# Variants of a minibinder against a Pseudomonadota lysozyme

Target lysozyme: MQNKRNALISLSAAALVAIAWSEGYREHAYDDGIGVQTIGFGTTSGVKAGDKTDPVRALGLLYRDANEMVTQLSRPSCIGDVPVYQHEADAFISLTYNIGASAFCKSTLAKKLKQNPPDYAGACTEILRWNKAGGRALAGLKKRRQQEYELCTYGDNK

Starting binder, 65 residues: NNDDAGFTEEDLEDADDWIEVFSILSKKGRKPLEQLLEYIENNDFEGEDGRYARIIRKALRKVLA

Co-folded model of the target and the binder:
Amino acid sequence: MQNKRNALISLSAAALVAIAWSEGYREHAYDDGIGVQTIGFGTTSGVKAGDKTDPVRALGLLYRDANEMVTQLSRPSCIGDVPVYQHEADAFISLTYNIGASAFCKSTLAKKLKQNPPDYAGACTEILRWNKAGGRALAGLKKRRQQEYELCTYGDNK
Amino acid sequence: NNDDAGFTEEDLEDADDWIEVFSILSKKGRKPLEQLLEYIENNDFEGEDGRYARIIRKALRKVLA
């Protein structure tokens, strides 16, 4: 549907599905492999061992948090003035959901998007650098970054 | 009763977003969505979870109709 880049970042159904698939659903709190208690579709804030969620709460929080990431990305201090394709936005929202808006907005990725003209290919490649938690490279993050990279470059490479 | 009664405009916009999500997922199989709808209809939800439940139920009913 979208033939050109738009400066207005929006949350798509595809982005929500991608985030949900990447995060997976867990009813009970679990350790994410680096000591961070996690629940639902990747919620970590305020989560303690033994916590329980349900599908409705987890979906509601996923949606709220994904929309908050769109709001943060949309600020001029982040990438709010940079035109992007929806599939690029989907990748950036998915990455931001995982790493946080502060990290994304200060990243080399964001700097490449803010160049004149924007370096879109370089920005997509920067996704791949976000493969560490607690200072260690994690195979699960590498796989997720590769999927987000492929989403970022989807329409560009075909 | 009007299916939209008790929903704000923001609620209806959120429901439309969920309709798109569930439409994508339903192509992979309807059974998990039917189970989620049954879960919502058989449980009580309070506070903000209640808002989530009403919105998601509306979207599921639309997609699964």
């Amino acid at each position: 549907m979208q033939n050109k880049r738009n400066a207005l970042i929006s949350l798509s159904a595809a982005a929500l599905v991608a985030i949900a698939w990447s995060e997976g659903y867990r009813e009970h709190a679990y350790d994410d492999g680096i000591g961070v208690q996690t629940i639902g579709f990747g919620t970590t804030s305020g989560v303690k061992a033994g916590d329980k969620t349900d599908p409705v709460r987890a979906l509601g929080l996923l949606y709220r948090d994904a929309n908050e990431m769109v709001t943060q990305l949309s600020r001029p201090s982040c990438i709010g003035d940079v035109p992007v394709y929806q599939h690029e936005a989907d990748a950036f929202i998915s990455l931001t959901y995982n790493i946080g808006a502060s990290a994304f907005c200060k990243s080399t990725l964001a700097k490449k998007l803010k160049q004149n003209p924007p370096d879109y290919a370089g920005a997509c490649t920067e996704i791949l650098r976000w493969n560490k938690a607690g200072g260690r490279a994690l195979a699960g993050l590498k796989k997720r970054r590769q999927q987000e990279y492929e989403l970022c470059t989807y329409g560009d490479n075909k | 009763n009007n299916d939209d009664a008790g929903f704000t405009e923001e609620d209806l916009e959120d429901a439309d977003d969920w309709i798109e999500v569930f439409s994508i997922l339903s192509k992979k199989g309807r059974k998990p969505l039917e189970q989620l709808l049954e879960y919502i209809e058989n449980n009580d939800f309070e506070g903000e979870d209640g808002r989530y439940a009403r919105i998601i139920r509306k979207a599921l009913r639309k997609v699964l109709a």

The site comprised two mostly helical stretches of the lysozyme. One included Leu11, Ser12, Ala13, Leu16 and Val17; the other included Pro55, Val56, Leu59, Gly60 and Tyr63, together with the charged Asp54 and Arg57. Helix 1 of the starting binder spanned both stretches, while helices 2 and 3 and the loop between them met the second. Structures and effects on binding were all predicted by a model, and nothing was assayed. Each round was built on, and compared with, the best design so far, termed the incumbent.

Round 1. Introduced into the binder, Ile24→Pro gave a lower predicted affinity. Ile24, in helix 1, had rested against target Ala13, and the variant could not be placed reliably on the target. Proline lacks the backbone NH needed for helical hydrogen bonding, so it probably distorted the helix. The starting design remained the incumbent.

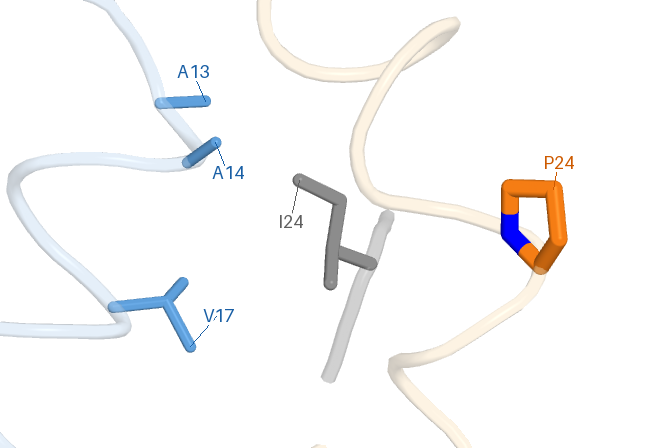
Ile24→Pro, laid onto the earlier design's pose near target Ala13, Ala14 and Val17, with the old side chain gray, the new one orange and target residues blue. The close-ups each come from a single predicted structure, whose polar contacts are dashed; the description keeps to bonds found in a majority of the models.

Round 2. Binding was evaluated for Asp14→Ile, which was predicted to help greatly. In helix 1, Asp14 had both touched and hydrogen-bonded to target Tyr63. Isoleucine gave up the hydrogen bond but stayed against the tyrosine, and binder Ala53 gained a contact with target Val56. A branched hydrocarbon probably suited the aromatic ring better than a carboxylate, which is costly to withdraw from water. The change was carried forward.

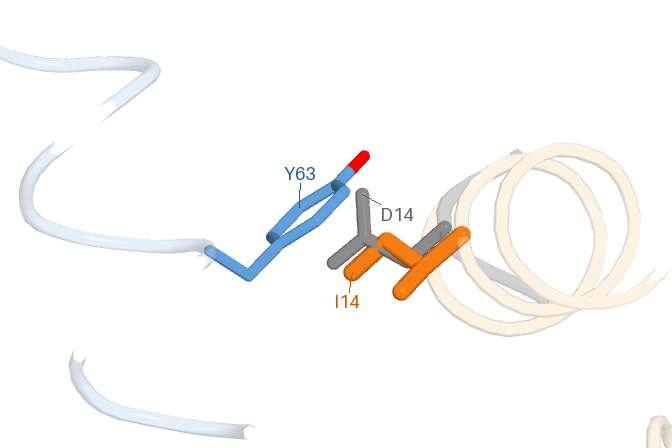
Asp14→Ile beside target Tyr63.

Round 3. With Asp17→Phe, modelled binding improved relative to the incumbent. This aspartate, about one turn further along helix 1, had also hydrogen-bonded to target Tyr63. Phenylalanine kept a nonpolar contact there and reached target Leu11, Ser12, Ala13 and Leu16, while binder Trp18 also picked up target Leu16. The gain plausibly came from bridging both stretches of the site with one hydrophobic side chain. The variant became the incumbent.

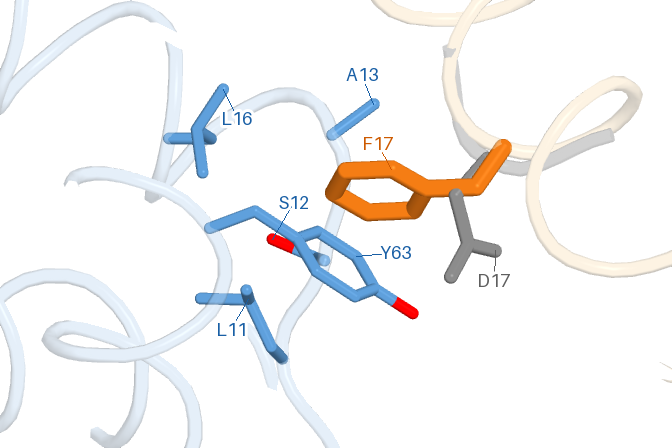
Asp17→Phe among target Leu11, Ser12, Ala13, Leu16 and Tyr63.

Round 4. In silico, the combination of Ile14→Ala, Phe45→Met, Asp49→Tyr and Tyr52→Ile lowered affinity. Binder Ala14 no longer reached target Tyr63, and Tyr49, in helix 3, lay against target Arg57 without the salt bridge that aspartate had made. Met45 and Ile52 preserved the contacts with target Val56 and Gly60, respectively. Target Val56 gained binder Tyr39 as a partner and lost Ala53. The losses at positions 14 and 49 were plausible causes, although this round could not separate them. None of the changes was retained.

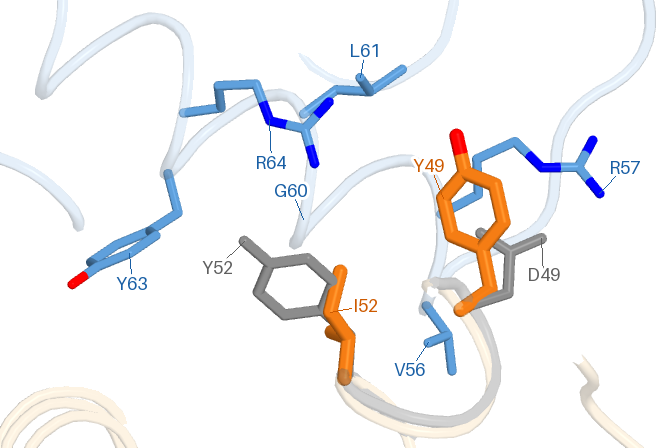
Asp49→Tyr and Tyr52→Ile near target Val56, Arg57, Gly60 and Tyr63.

Round 5. Upon Asp49→Phe, the complex was predicted to form less readily. The ring still touched target Arg57, but the salt bridge was gone, and target Val56 again traded binder Ala53 for Tyr39. Pairing with the arginine apparently outweighed any repulsion between Asp49 and the nearby target Asp54, a reading consistent with round 4. Asp49 was kept.

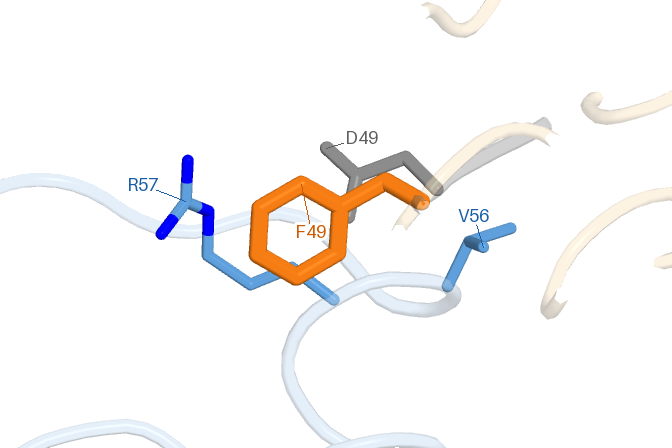
Asp49→Phe beside target Val56 and Arg57.

Round 6. Phe45→Tyr merited a look because it impaired predicted binding. Both rings lay against target Val56 from the loop between binder helices 2 and 3, so the contacts did not explain the result. The added hydroxyl may have been partly buried without a partner. The incumbent stood.

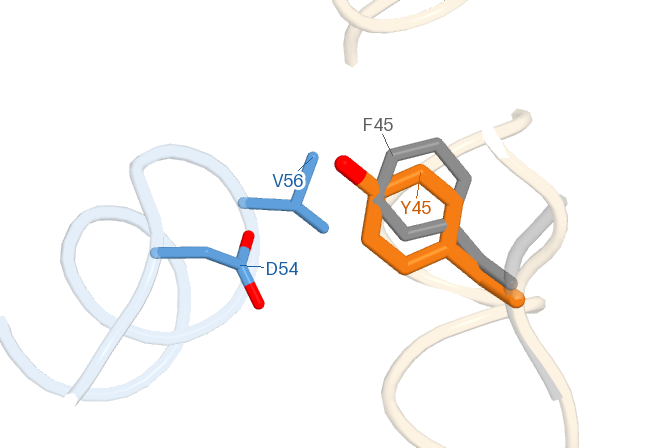
Phe45→Tyr beside target Asp54 and Val56.

Round 7. Introduced together, Phe17→Asn, Glu20→Phe, Val21→Leu and Glu48→Asp gave a severely compromised predicted affinity. In the incumbent, Phe17 had bridged the site and Val21 had sat against target Ala13 and Leu16, whereas Glu20 and Glu48 had only grazed target Ala13 and Arg64, respectively. No dependable binding arrangement emerged for the variant, so its contacts could not be read. Loss of hydrophobic surface at position 17 or crowding at position 21 may have contributed. The set was discarded.

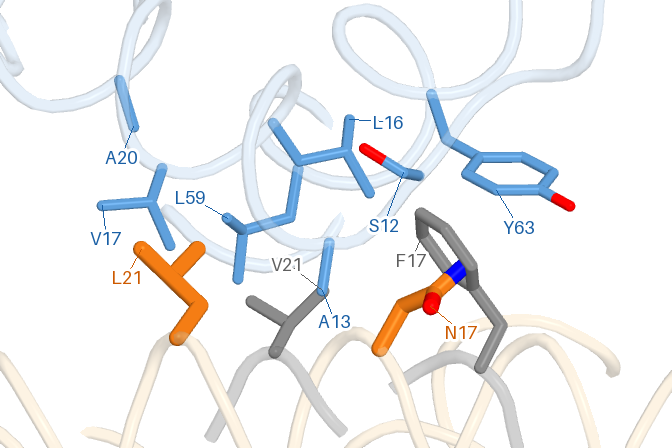
Phe17→Asn and Val21→Leu near target Ser12, Ala13, Leu16, Val17 and Tyr63.

Round 8. Binding was computed for Glu48→His, which hurt it. Glu48, in helix 3, had made marginal contact with target Arg64. Histidine made no lasting contact with the target, and binder Ile56 lost touch with target Leu59. The glutamate may have supplied a loose electrostatic attraction that helped seat the helix. It stayed in the design.

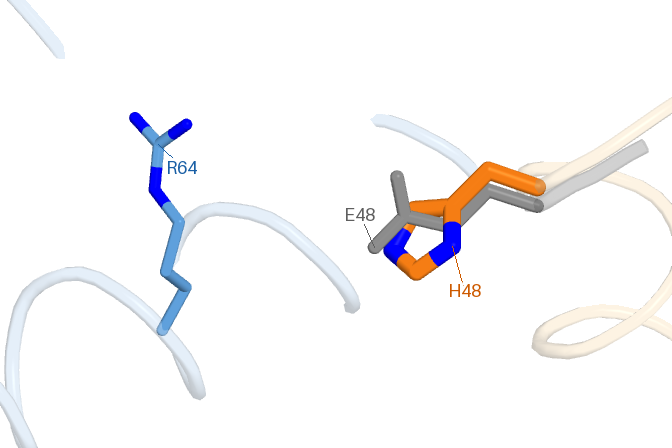
Glu48→His near target Arg64.

Round 9. For Tyr39→Lys, predicted binding deteriorated relative to the incumbent. The tyrosine, in helix 2, had leaned on target Pro55, whereas lysine found no stable partner despite the nearby target Asp54. Aromatic rings stack well on proline, and a flexible charged chain was probably a poor substitute. Tyr39 was retained.

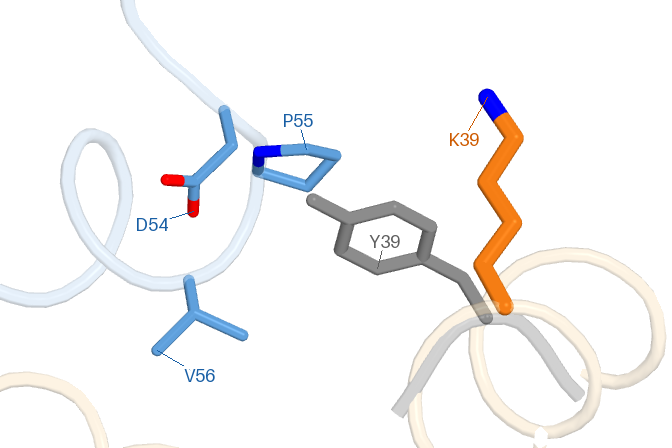
Tyr39→Lys near target Asp54, Pro55 and Val56.

Round 10. In silico, Ser26→Lys left affinity essentially unaltered. Neither side chain at this helix 1 position engaged the target persistently, which probably explained why the added length and charge mattered little. The change was not carried forward.

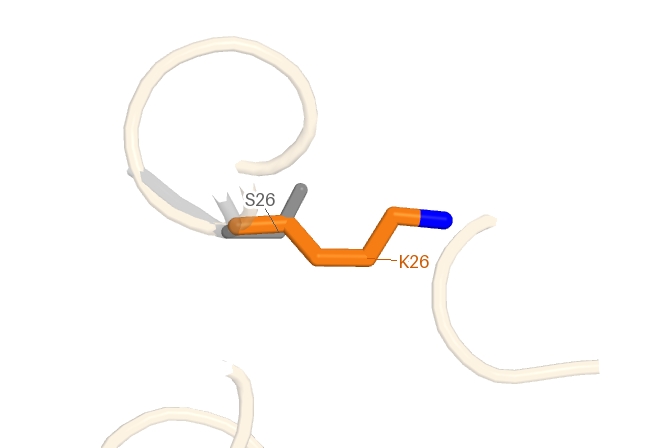
Ser26→Lys, with no target residue close enough to be drawn.

Round 11. Upon Ile40→Val, the modelled complex formed about as readily as before. The shorter side chain in helix 2 only brushed target Val56, which isoleucine had met more fully. Meanwhile, binder Tyr39 gained a contact with target Val56, and binder Tyr52 with target Tyr63, possibly offsetting the loss. The incumbent kept Ile40.

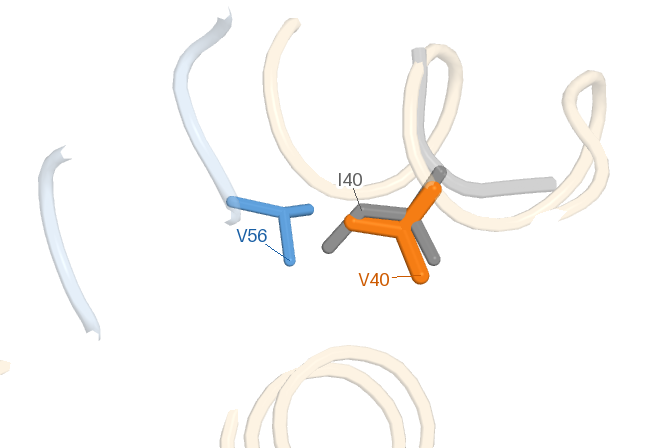
Ile40→Val beside target Val56.

Round 12. The set Trp18→Phe, Asp44→Ser, Tyr52→Met and Ile56→Leu merited a look because it improved predicted binding. Phe18 kept the tryptophan's contacts with target Leu16 and Tyr63 but not Leu59. In helix 3, Met52 and Leu56 maintained the contacts with target Gly60 and Leu59, respectively, and each also reached target Val56. Loop position 44 had no settled contact before or after. Closer nonpolar packing around target Val56 was a plausible explanation, but no single change could be credited. All four entered the incumbent.

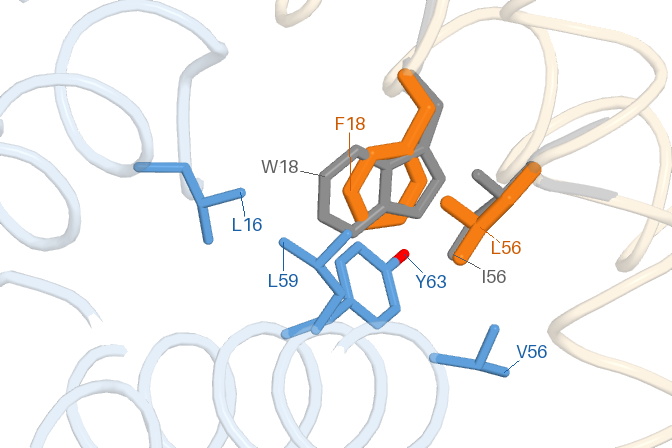
Trp18→Phe and Ile56→Leu among target Leu16, Val56, Leu59 and Tyr63.

Round 13. Introduced into the binder, Phe17→Leu gave a predicted affinity that was roughly conserved. Leucine met the same target residues, Leu11, Ser12, Ala13, Leu16 and Tyr63. Elsewhere, binder Phe18 lost target Leu16, and binder Tyr39 replaced Ala53 against target Val56. Position 17 thus appeared to need hydrophobic bulk more than aromaticity. Phe17 remained in place.

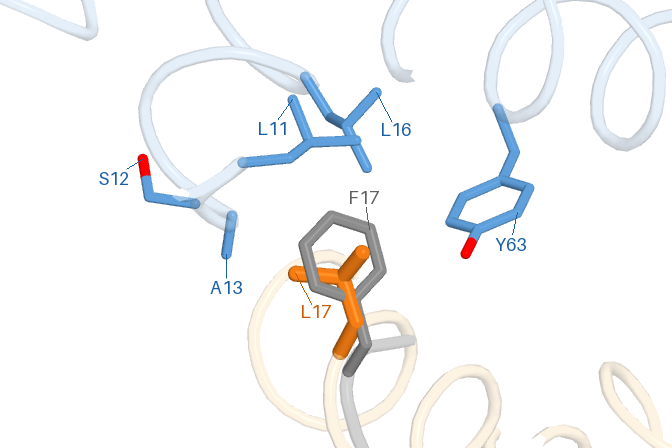
Phe17→Leu among target Leu11, Ser12, Ala13, Leu16 and Tyr63.

Round 14. Binding was evaluated for Ile14→Leu, Phe18→Gly, Glu20→Arg and Met52→Val, which together were predicted to hurt it severely. Leu14 still met target Tyr63, and Arg20, like the glutamate, only skimmed target Ala13. Gly18, however, lost target Leu16 and Tyr63, and Val52 held target Val56 but lost Gly60. Glycine could have both left a cavity and destabilized helix 1, although its share of the effect was not isolated. The incumbent was unchanged.

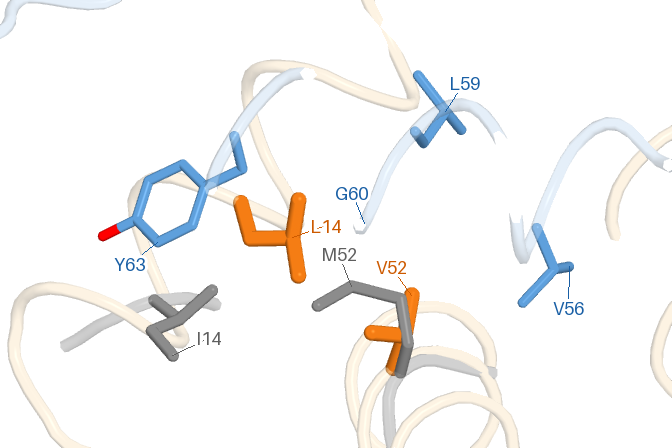
Met52→Val and Ile14→Leu near target Val56, Leu59, Gly60 and Tyr63.

Round 15. With Phe18→Asp alone, modelled binding deteriorated sharply relative to the incumbent. The contacts with target Leu16 and Tyr63 disappeared, the binder shifted on the target, and binder Leu36 parted from target Pro55. Burying a carboxylate in this hydrophobic patch was probably too costly. The result agreed with round 14 in suggesting that position 18 needed a large nonpolar side chain, and Phe18 was kept.

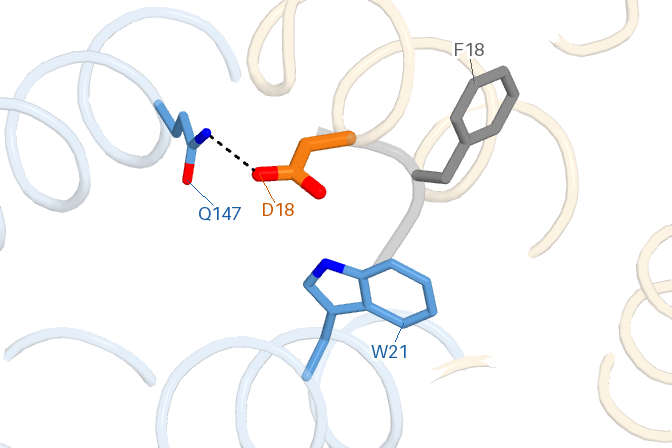
Phe18→Asp, with the old binder laid onto the new pose and target Trp21 and Gln147 drawn.

Round 16. In silico, Glu20→Tyr did not appreciably alter affinity. Both side chains made only glancing contact with target Ala13. Unlike position 17, this helix 1 position seemed to lie at the rim of the interface, where a ring had little surface to cover. The change was not adopted.

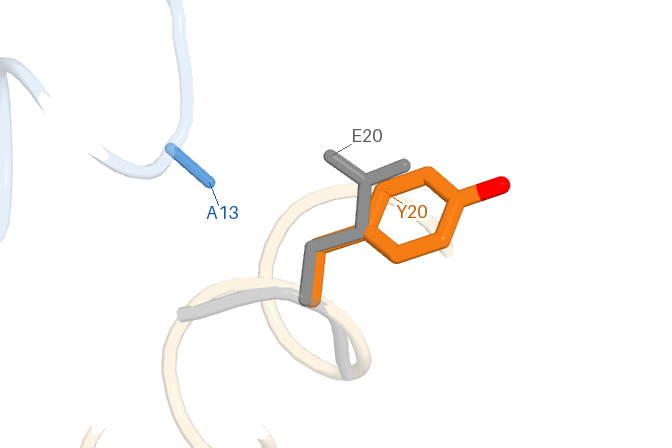
Glu20→Tyr near target Ala13.

Round 17. Upon Phe45→His, the complex was expected to form about as readily. Histidine preserved the contact with target Val56 and added a hydrogen bond to target Asp54. That bond may have just repaid the cost of placing a more polar ring there, a compensation that tyrosine lacked in round 6. Phe45 was retained.

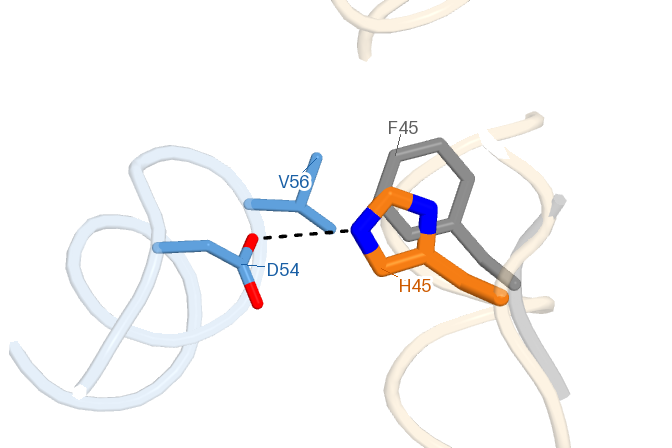
Phe45→His beside target Asp54 and Val56.

The best design overall was that of round 12, which carried Asp14→Ile, Asp17→Phe, Trp18→Phe, Asp44→Ser, Tyr52→Met and Ile56→Leu. Its predicted binding was far better than that of the starting binder, and its interface was modelled with confidence.

Final binder: NNDDAGFTEEDLEIADFFIEVFSILSKKGRKPLEQLLEYIENNSFEGEDGRMARILRKALRKVLA

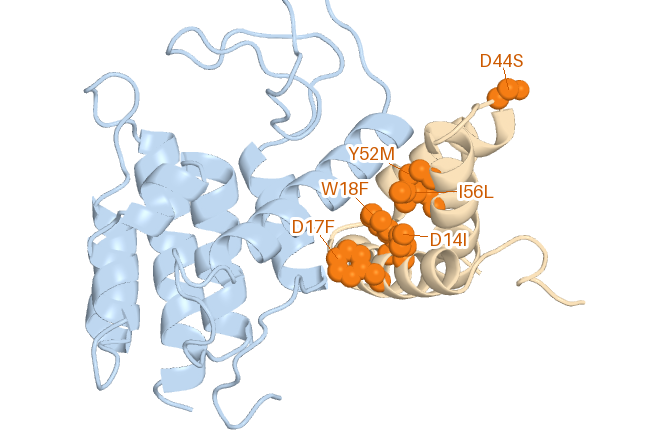
The whole final complex, with the target pale blue, the binder pale orange and the side chains that differ from the start as orange spheres.

Taken together, the predictions favored a hydrophobic face on binder helix 1, directed at target Ala13, Leu16 and Tyr63. Isoleucine at position 14 and phenylalanine or leucine at 17 were preferred to aspartates, even though those had formed hydrogen bonds. Position 18 was best served by an aromatic side chain. Binder Val21, Ile24 and Leu25 extended this face over target Val17, and binder Lys28 lay against target Trp21.

Around target Pro55 and Val56, the favored design placed Leu36 and Tyr39 against the proline, with isoleucine or valine at position 40 and phenylalanine or histidine at 45. Binder Met52, Ala53 and Leu56 completed the enclosure of target Val56, although Met52 and Leu56 were supported only as part of a group. Acidic residues were favored near target arginines, with Asp49 paired with Arg57 and Glu48 close to Arg64. The single changes at the peripheral binder positions 20 and 26 made little difference. The predictions argued against proline within helix 1, a very small or charged residue at 18, lysine at 39, tyrosine at 45, and trading the acids at 48 or 49 for rings.